# Binder swaps against a histidine kinase

Histidine kinase target sequence: MLKKIVEDEYAGNRCHTHEWLNPDSMQVLSAFNRLDGKAFSSTVFFFSDQTLMHIGGGAADQYVVFIAQDVDQSLQTLLSADTPDDQRVELVAGGQSGSYPRYQCVAKERARQALAYFSAYGSADPDLAWEVEG

Starting binder sequence: NSSSSDSDKRYALVYINGPGEDNPPRRVKINAGDPQLEKRIEELLRKIKRIYEEDGHVNVLIAANDQELRHRLQELVGEILQ

Here is the predicted structure of the unmutated complex.
Amino acid sequence: MLKKIVEDEYAGNRCHTHEWLNPDSMQVLSAFNRLDGKAFSSTVFFFSDQTLMHIGGGAADQYVVFIAQDVDQSLQTLLSADTPDDQRVELVAGGQSGSYPRYQCVAKERARQALAYFSAYGSADPDLAWEVEG
Amino acid sequence: NSSSSDSDKRYALVYINGPGEDNPPRRVKINAGDPQLEKRIEELLRKIKRIYEEDGHVNVLIAANDQELRHRLQELVGEILQ
């Protein structure tokens, strides 16, 4: 079960951070569904102090999903179901427009599946494709 | 044992994704209680700035359990990427 959610809310140049301790499954889903690539474009789901999932984006059915385990020891990036290519897409994540590889930009249902597995087990869903670094 | 005292370590984990040569490290941990905090932040910003100036773009995401450190890093990175 997740330990904490840290949700960032942007209003113009201001960022307001909300915390949800020991969230239940409805709070987890609500936080994920609030991502819209506008006011909400960066939410961190802590499984423990050392293991987290960071989800960014939410506009235009595009999300980036990262799992950090043992803090800075490993990083796993969720890959799109589409065949990888060299294209990049503009995505608002962390309150800033950025250029992300299209193969790291996943649809809502794929991000939701990854979050559900992570919430239960604290790791990458083995039925999904991940790029592992570290 | 002391629970490693890691639970009270206030940190930011900064993910950096750019097209350049700097594949590792893709992540930089900044501890808010680091006695060399200012040096660590300066090193991070120089890395981000170098990637941005050389490659024309870089993506930076910040995950932090310390709101003050997070806010500070967001502002500083935003100045580089504007």
């Amino acid at each position: 079960m997740l330990k904490k959610i840290v949700e960032d809310e942007y209003a113009g140049n201001r960022c307001h951070t909300h915390e949800w301790l020991n969230p239940d499954s409805m709070q987890v889903l609500s936080a994920f569904n609030r991502l819209d690539g506008k006011a909400f474009s960066s939410t961190v789901f802590f499984f423990s102090d050392q293991t987290l999932m960071h989800i960014g984006g939410g506009a235009a059915d595009q999300y980036v999903v990262f799992i950090a385990q043992d803090v800075d020891q490993s990083l796993q990036t969720l890959l799109s179901a589409d065949t990888p290519d060299d294209q990049r897409v503009e995505l608002v994540a962390g309150g800033q427009s950025g250029s992300y590889p299209r193969y790291q930009c996943v649809a809502k249902e794929r991000a939701r599946q990854a979050l559900a597995y992570f919430s239960a087990y604290g790791s990458a869903d083995p039925d999904l494709a991940w790029e592992v670094e570290g | 044992n002391s629970s490693s005292s890691d639970s009270d370590k206030r940190y930011a984990l900064v993910y950096i994704n750019g097209p350049g040569e700097d594949n590792p490290p893709r992540r930089v941990k900044i501890n808010a209680g680091d006695p060399q905090l200012e040096k660590r932040i300066e090193e991070l910003l120089r890395k981000i700035k170098r990637i941005y100036e050389e490659d024309g773009h870089v993506n930076v995401l910040i995950a932090a359990n310390d709101q003050e450190l997070r806010h500070r890093l967001q502002e500083l990175v935003g100045e580089i990427l504007q």

All structures and binding effects here were computed rather than measured, so experiments might disagree.

## Asn59→Trp

What this swap did to predicted binding, relative to the starting binder, was reduce it. On the binder's third strand, Asn59 had hydrogen-bonded to the backbone of target Ser99 and rested against Tyr100. Tryptophan kept the Tyr100 contact and reached target Gln104, but the hydrogen bond disappeared and the binder shifted, perhaps to accommodate the bulky ring. The starting binder remained the baseline.

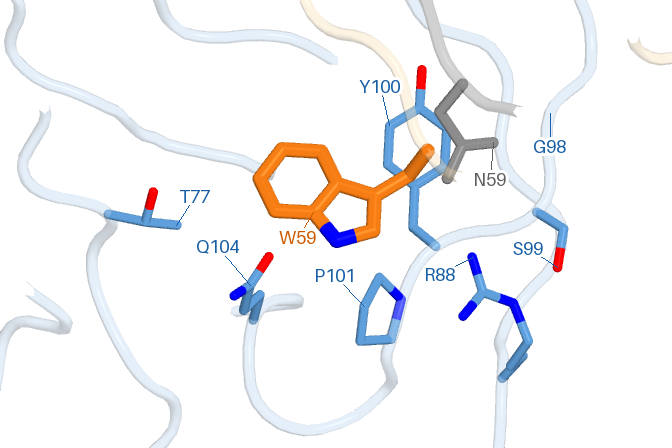
Asn59→Trp, with the old side chain gray, the new one orange, and target residues including Ser99, Tyr100 and Gln104 blue. Each close-up shows one of several predicted models, with close polar atoms joined by dashes; the description keeps to bonds found in a majority of the models.

## Asn59→Tyr + Leu81→Ile

With both swaps in place, binding was expected to fall far below the baseline. Leu81, on the binder's second helix, had only grazed target Gln96. The mutant could not be placed reliably on the target, and neither swap could be blamed separately.

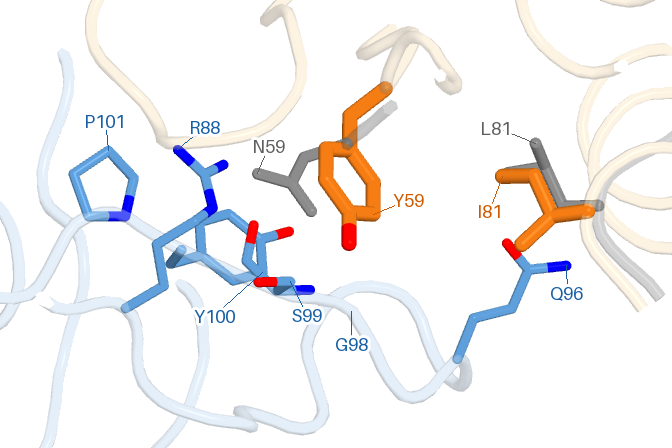
Asn59→Tyr + Leu81→Ile, overlaid on the baseline pose near target Gln96, Ser99 and Tyr100.

## Leu61→Ala

Checked in silico, this mutant looked like a downgrade. Leu61, on the binder's third strand, had nestled against target Phe66 and Ala93. Alanine touched target His54 instead, in a shifted pose. Its methyl group was probably too short to cover that hydrophobic patch.

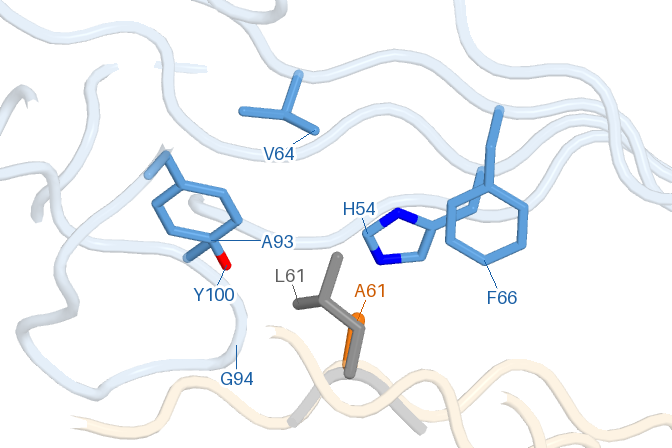
Leu61→Ala beside target His54, Phe66 and Ala93.

## Asn59→His

Predicted affinity dropped sharply. No dependable bound arrangement emerged, leaving the new contacts unknown. Histidine can form hydrogen bonds, but its ring may not have presented them to target Ser99 as asparagine's small amide did.

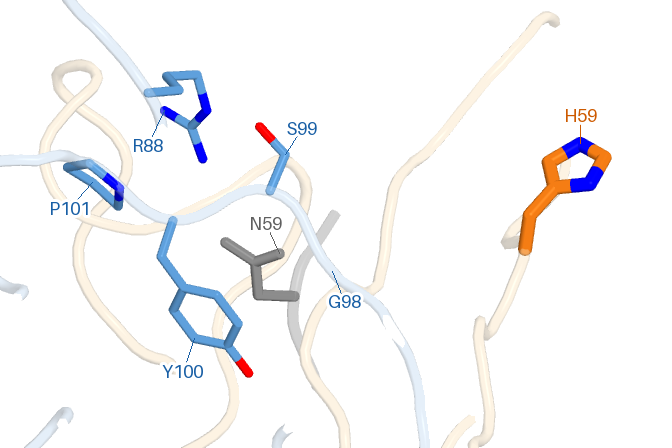
Asn59→His, overlaid on the baseline pose near target Ser99 and Tyr100.

## Asn59→Met

The effect of this swap was to weaken modelled binding. Methionine lay along target Gln96, Ser97, Gly98 and Tyr100 but gave up the backbone bond to Ser99. Contacts elsewhere came and went, including a new salt bridge from binder Lys29 to target Asp72. Broader packing apparently could not replace a well-placed amide.

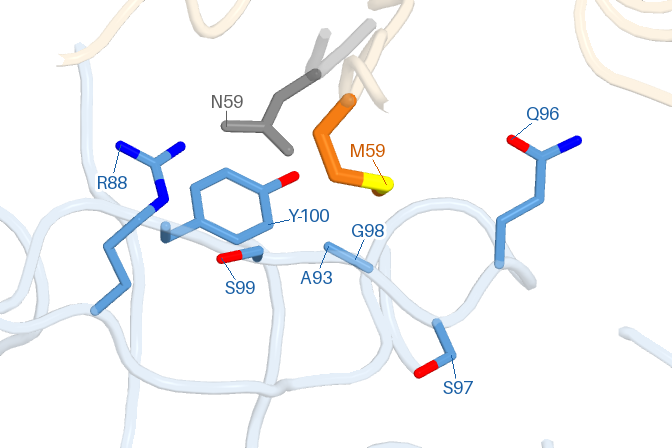
Asn59→Met alongside the target stretch from Gln96 to Tyr100.

## Leu61→Ser

Once serine was in place, binding was expected to decrease from the baseline. The mutant's position on the target was uncertain. As with alanine, the likely cost was losing leucine's nonpolar bulk against target Phe66 and Ala93.

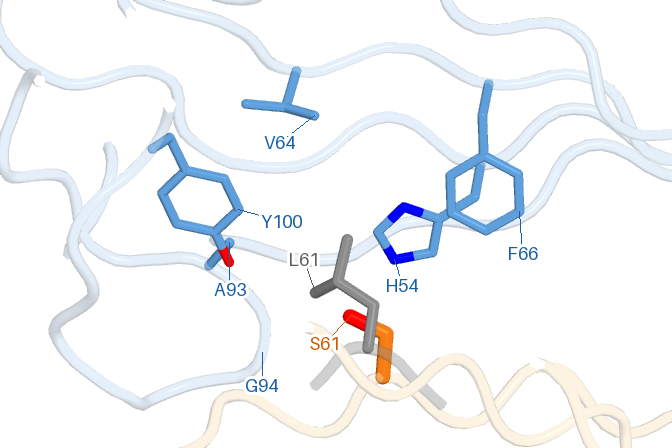
Leu61→Ser with target His54, Phe66 and Ala93.

## Arg70→Lys

In silico, this swap looked like a large upgrade. On the binder's second helix, Arg70 had leaned against target Asp8 and formed a salt bridge with it. Lysine preserved the bridge while also touching and hydrogen-bonding to target Thr17, and binder His71 gained a hydrogen bond to that threonine too. Lysine's compact charged tip plausibly fitted between these partners better than arginine's broad, flat one. This mutant became the baseline.

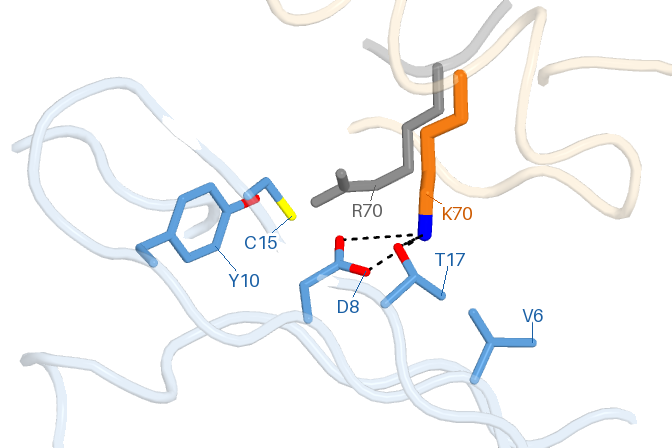
Arg70→Lys near target Asp8, Tyr10 and Thr17.

## Ile62→Ser

Predicted affinity fell steeply. Ile62, on the binder's third strand, had only brushed target Ser42 and His54, and the mutant had no trustworthy placement, so contacts did not explain the loss. Because strand side chains alternate faces, isoleucine may have supported the binder's own core.

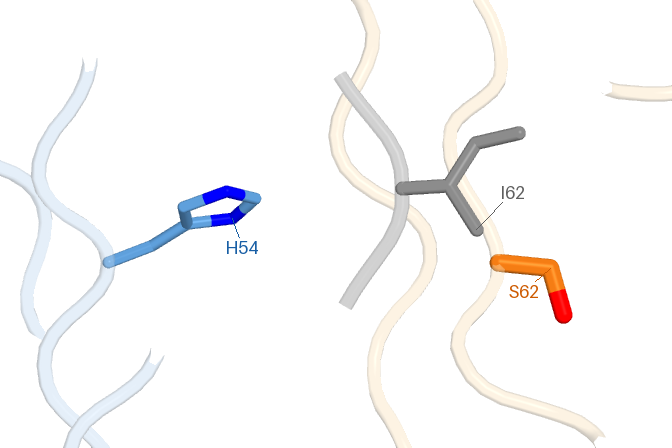
Ile62→Ser, overlaid on the baseline pose beside target His54.

## Gln67→Glu

What this swap did was lower predicted binding. Gln67, on the binder's second helix, had contacted target Thr17 and hydrogen-bonded to Glu19. Glutamate held no lasting contact, and binder Lys70 lost its bond to target Thr17. Replacing a neutral hydrogen-bond donor with a negative charge probably caused repulsion from Glu19.

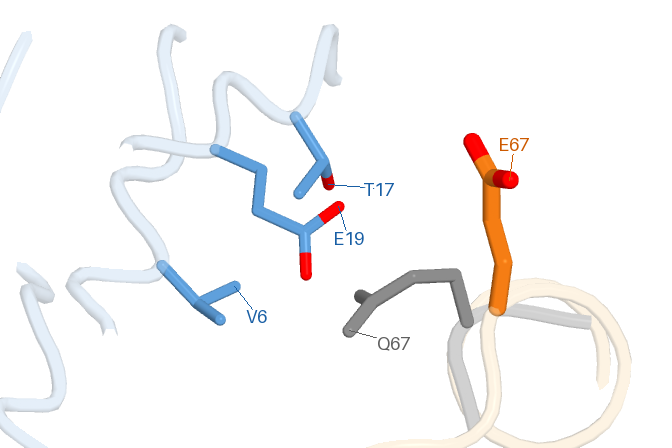
Gln67→Glu near target Thr17 and Glu19.

## Arg26→His

With this swap, binding was expected to stay about level with the baseline. Arg26, on the binder's second strand, had formed a salt bridge with target Glu133, whereas histidine found no consistent partner. The bridge seemed to contribute little, as is common for ion pairs exposed to water. The swap was not carried forward.

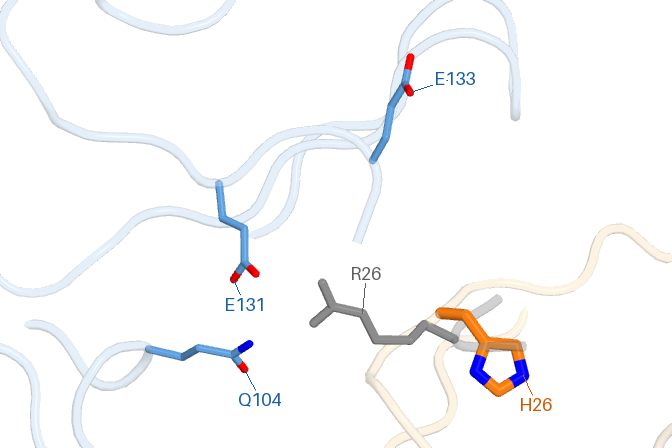
Arg26→His with target Gln104, Glu131 and Glu133.

## Asn59→Met on the Lys70 baseline

Checked computationally on this background, methionine looked like a major downgrade. It touched only target Tyr100 and again lacked the Ser99 backbone bond, while binder Lys70 lost its bond to target Thr17. Losses on both backgrounds suggested that the amide itself mattered.

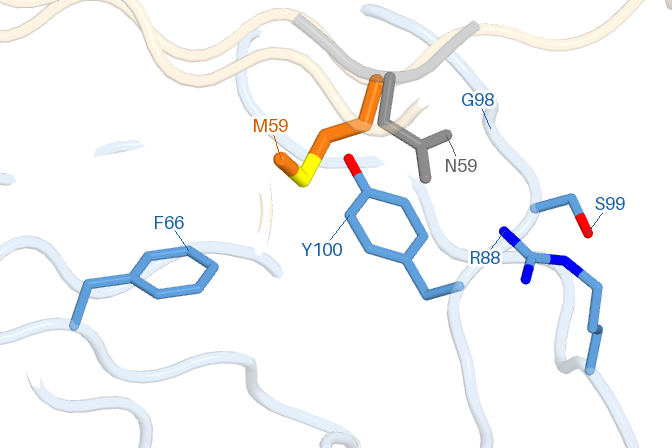
Asn59→Met beside target Gly98, Ser99 and Tyr100.

## Ile62→Gly

Predicted affinity went far down. Like isoleucine, glycine only skimmed target His54, but binder Ala63 came away from that residue and binder Lys70 lost its bond to target Thr17. Glycine favors strands poorly and offers no core packing, so this result, like serine's, pointed to a structural role for Ile62.

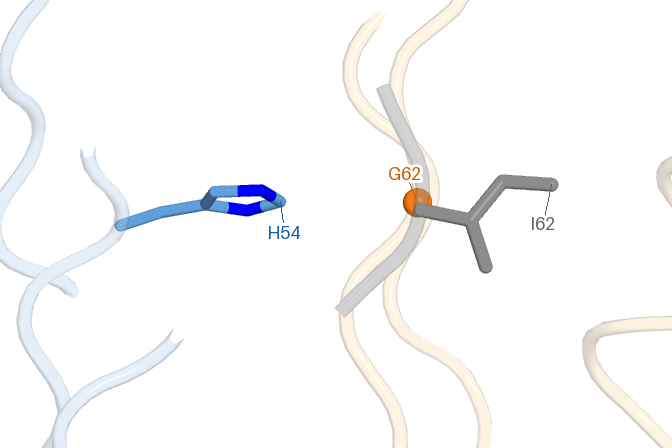
Ile62→Gly next to target His54.

## Tyr11→Leu

The swap's effect on computed binding was a large reduction. Tyr11, on the binder's first strand, had hydrogen-bonded to the backbone of target Asp49 and lain against Leu52 and Val71. Leucine made only glancing contact with target Asp49 and Gln50. Hydrophobicity alone seemed insufficient without tyrosine's reach and hydroxyl group.

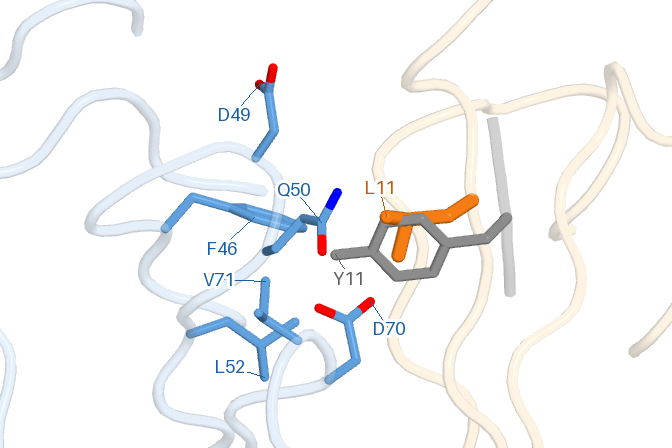
Tyr11→Leu among target Asp49, Gln50, Leu52 and Val71.

## Tyr15→Val

Once valine was substituted, binding was expected to rise above the baseline. Both side chains, on the binder's first strand, sat against target Phe66 and Leu75, so the contacts did not account for the gain. Valine's strong preference for strands, or its smaller nonpolar shape, may have helped. The swap joined Lys70 in the baseline.

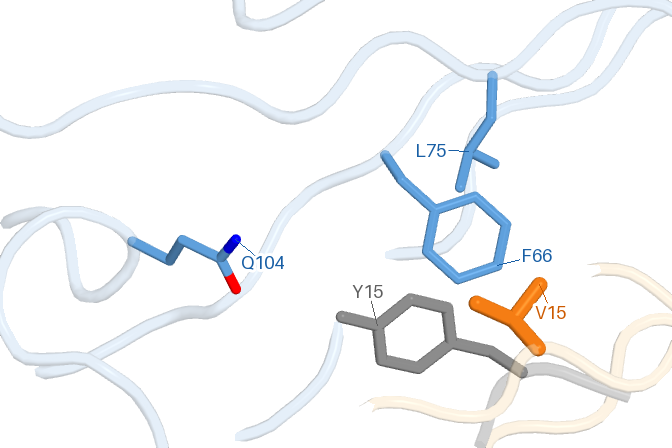
Tyr15→Val with target Phe66 and Leu75.

## Tyr11→Val

In silico, this mutant looked like a severe downgrade. Tyrosine's bond to the target Asp49 backbone and its contact with Val71 vanished, and valine made no persistent contact in their place. As with leucine, an aliphatic side chain apparently could not span this gap or satisfy the backbone.

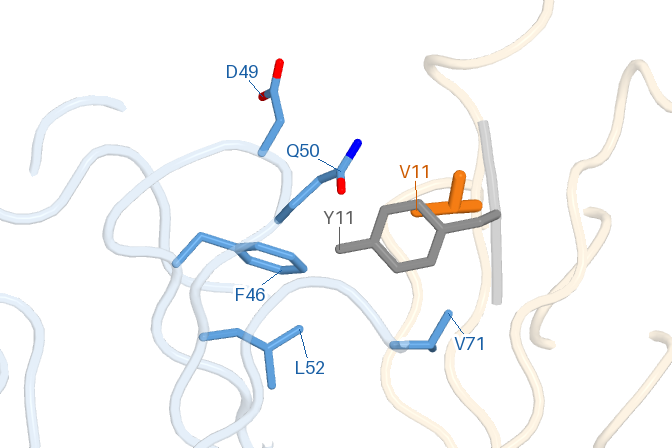
Tyr11→Val with target Asp49, Leu52 and Val71.

## Asn17→Gln + Pro24→Lys

Predicted affinity went up. On the binder's first strand, Asn17 had scarcely reached target Tyr100, whereas the longer glutamine met target Pro101 and hydrogen-bonded to Gln104. In the following binder loop, Pro24 had lacked a stable partner, while lysine lay against target Glu133.

Binder Asn23 also gained contact with target Pro101 and hydrogen bonds to Arg88 and Tyr103. Extra reach and a freer loop may both have contributed, but neither swap was tested alone. Both were kept.

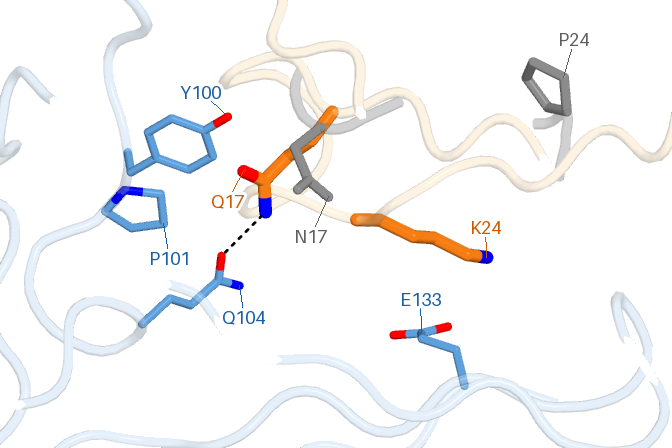
Asn17→Gln + Pro24→Lys near target Tyr100, Pro101, Gln104 and Glu133.

## Tyr15→Val + Asn17→Gln + Pro24→Lys + Arg70→Lys

The best design overall combined these swaps. Its predicted binding was far better than the starting binder's, and its interface was modelled with confidence.

Final binder sequence: NSSSSDSDKRYALVVIQGPGEDNKPRRVKINAGDPQLEKRIEELLRKIKRIYEEDGHVNVLIAANDQELKHRLQELVGEILQ

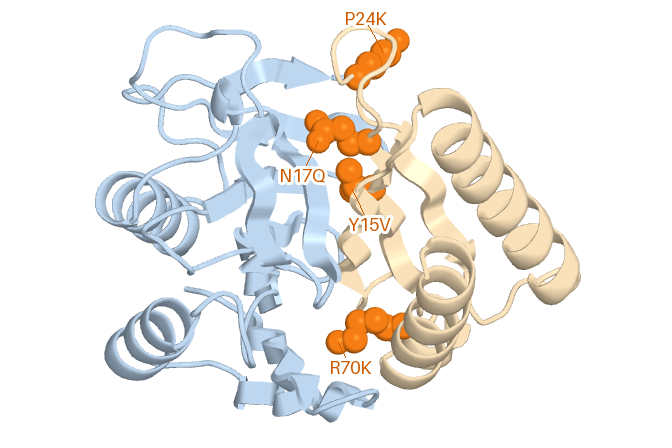
The whole final complex, with the target pale blue, the binder pale orange, and side chains that differ from the start as orange spheres.

## What the predictions favored for this target

Along the binder's strands, the predictions favored polar anchors to the target backbone: tyrosine at 11 for target Asp49, and asparagine at 59 for target Ser99. Between them, the hydrophobic target surface of Phe66, Leu75 and Ala93 was best served by leucine at binder position 61 and a compact valine at 15.

On the binder's second helix, they favored lysine at 70 for target Asp8 and Thr17, and neutral glutamine at 67 opposite target Glu19. Binder Gln17 and Lys24 were favored as a pair, while the salt bridge from binder Arg26 appeared dispensable.

The swaps to avoid in the binder, on these predictions, were rings or methionine at 59, aliphatic replacements at 11, small residues at 61, a negative charge at 67, and serine or glycine in place of Ile62, which mattered despite hardly meeting the target.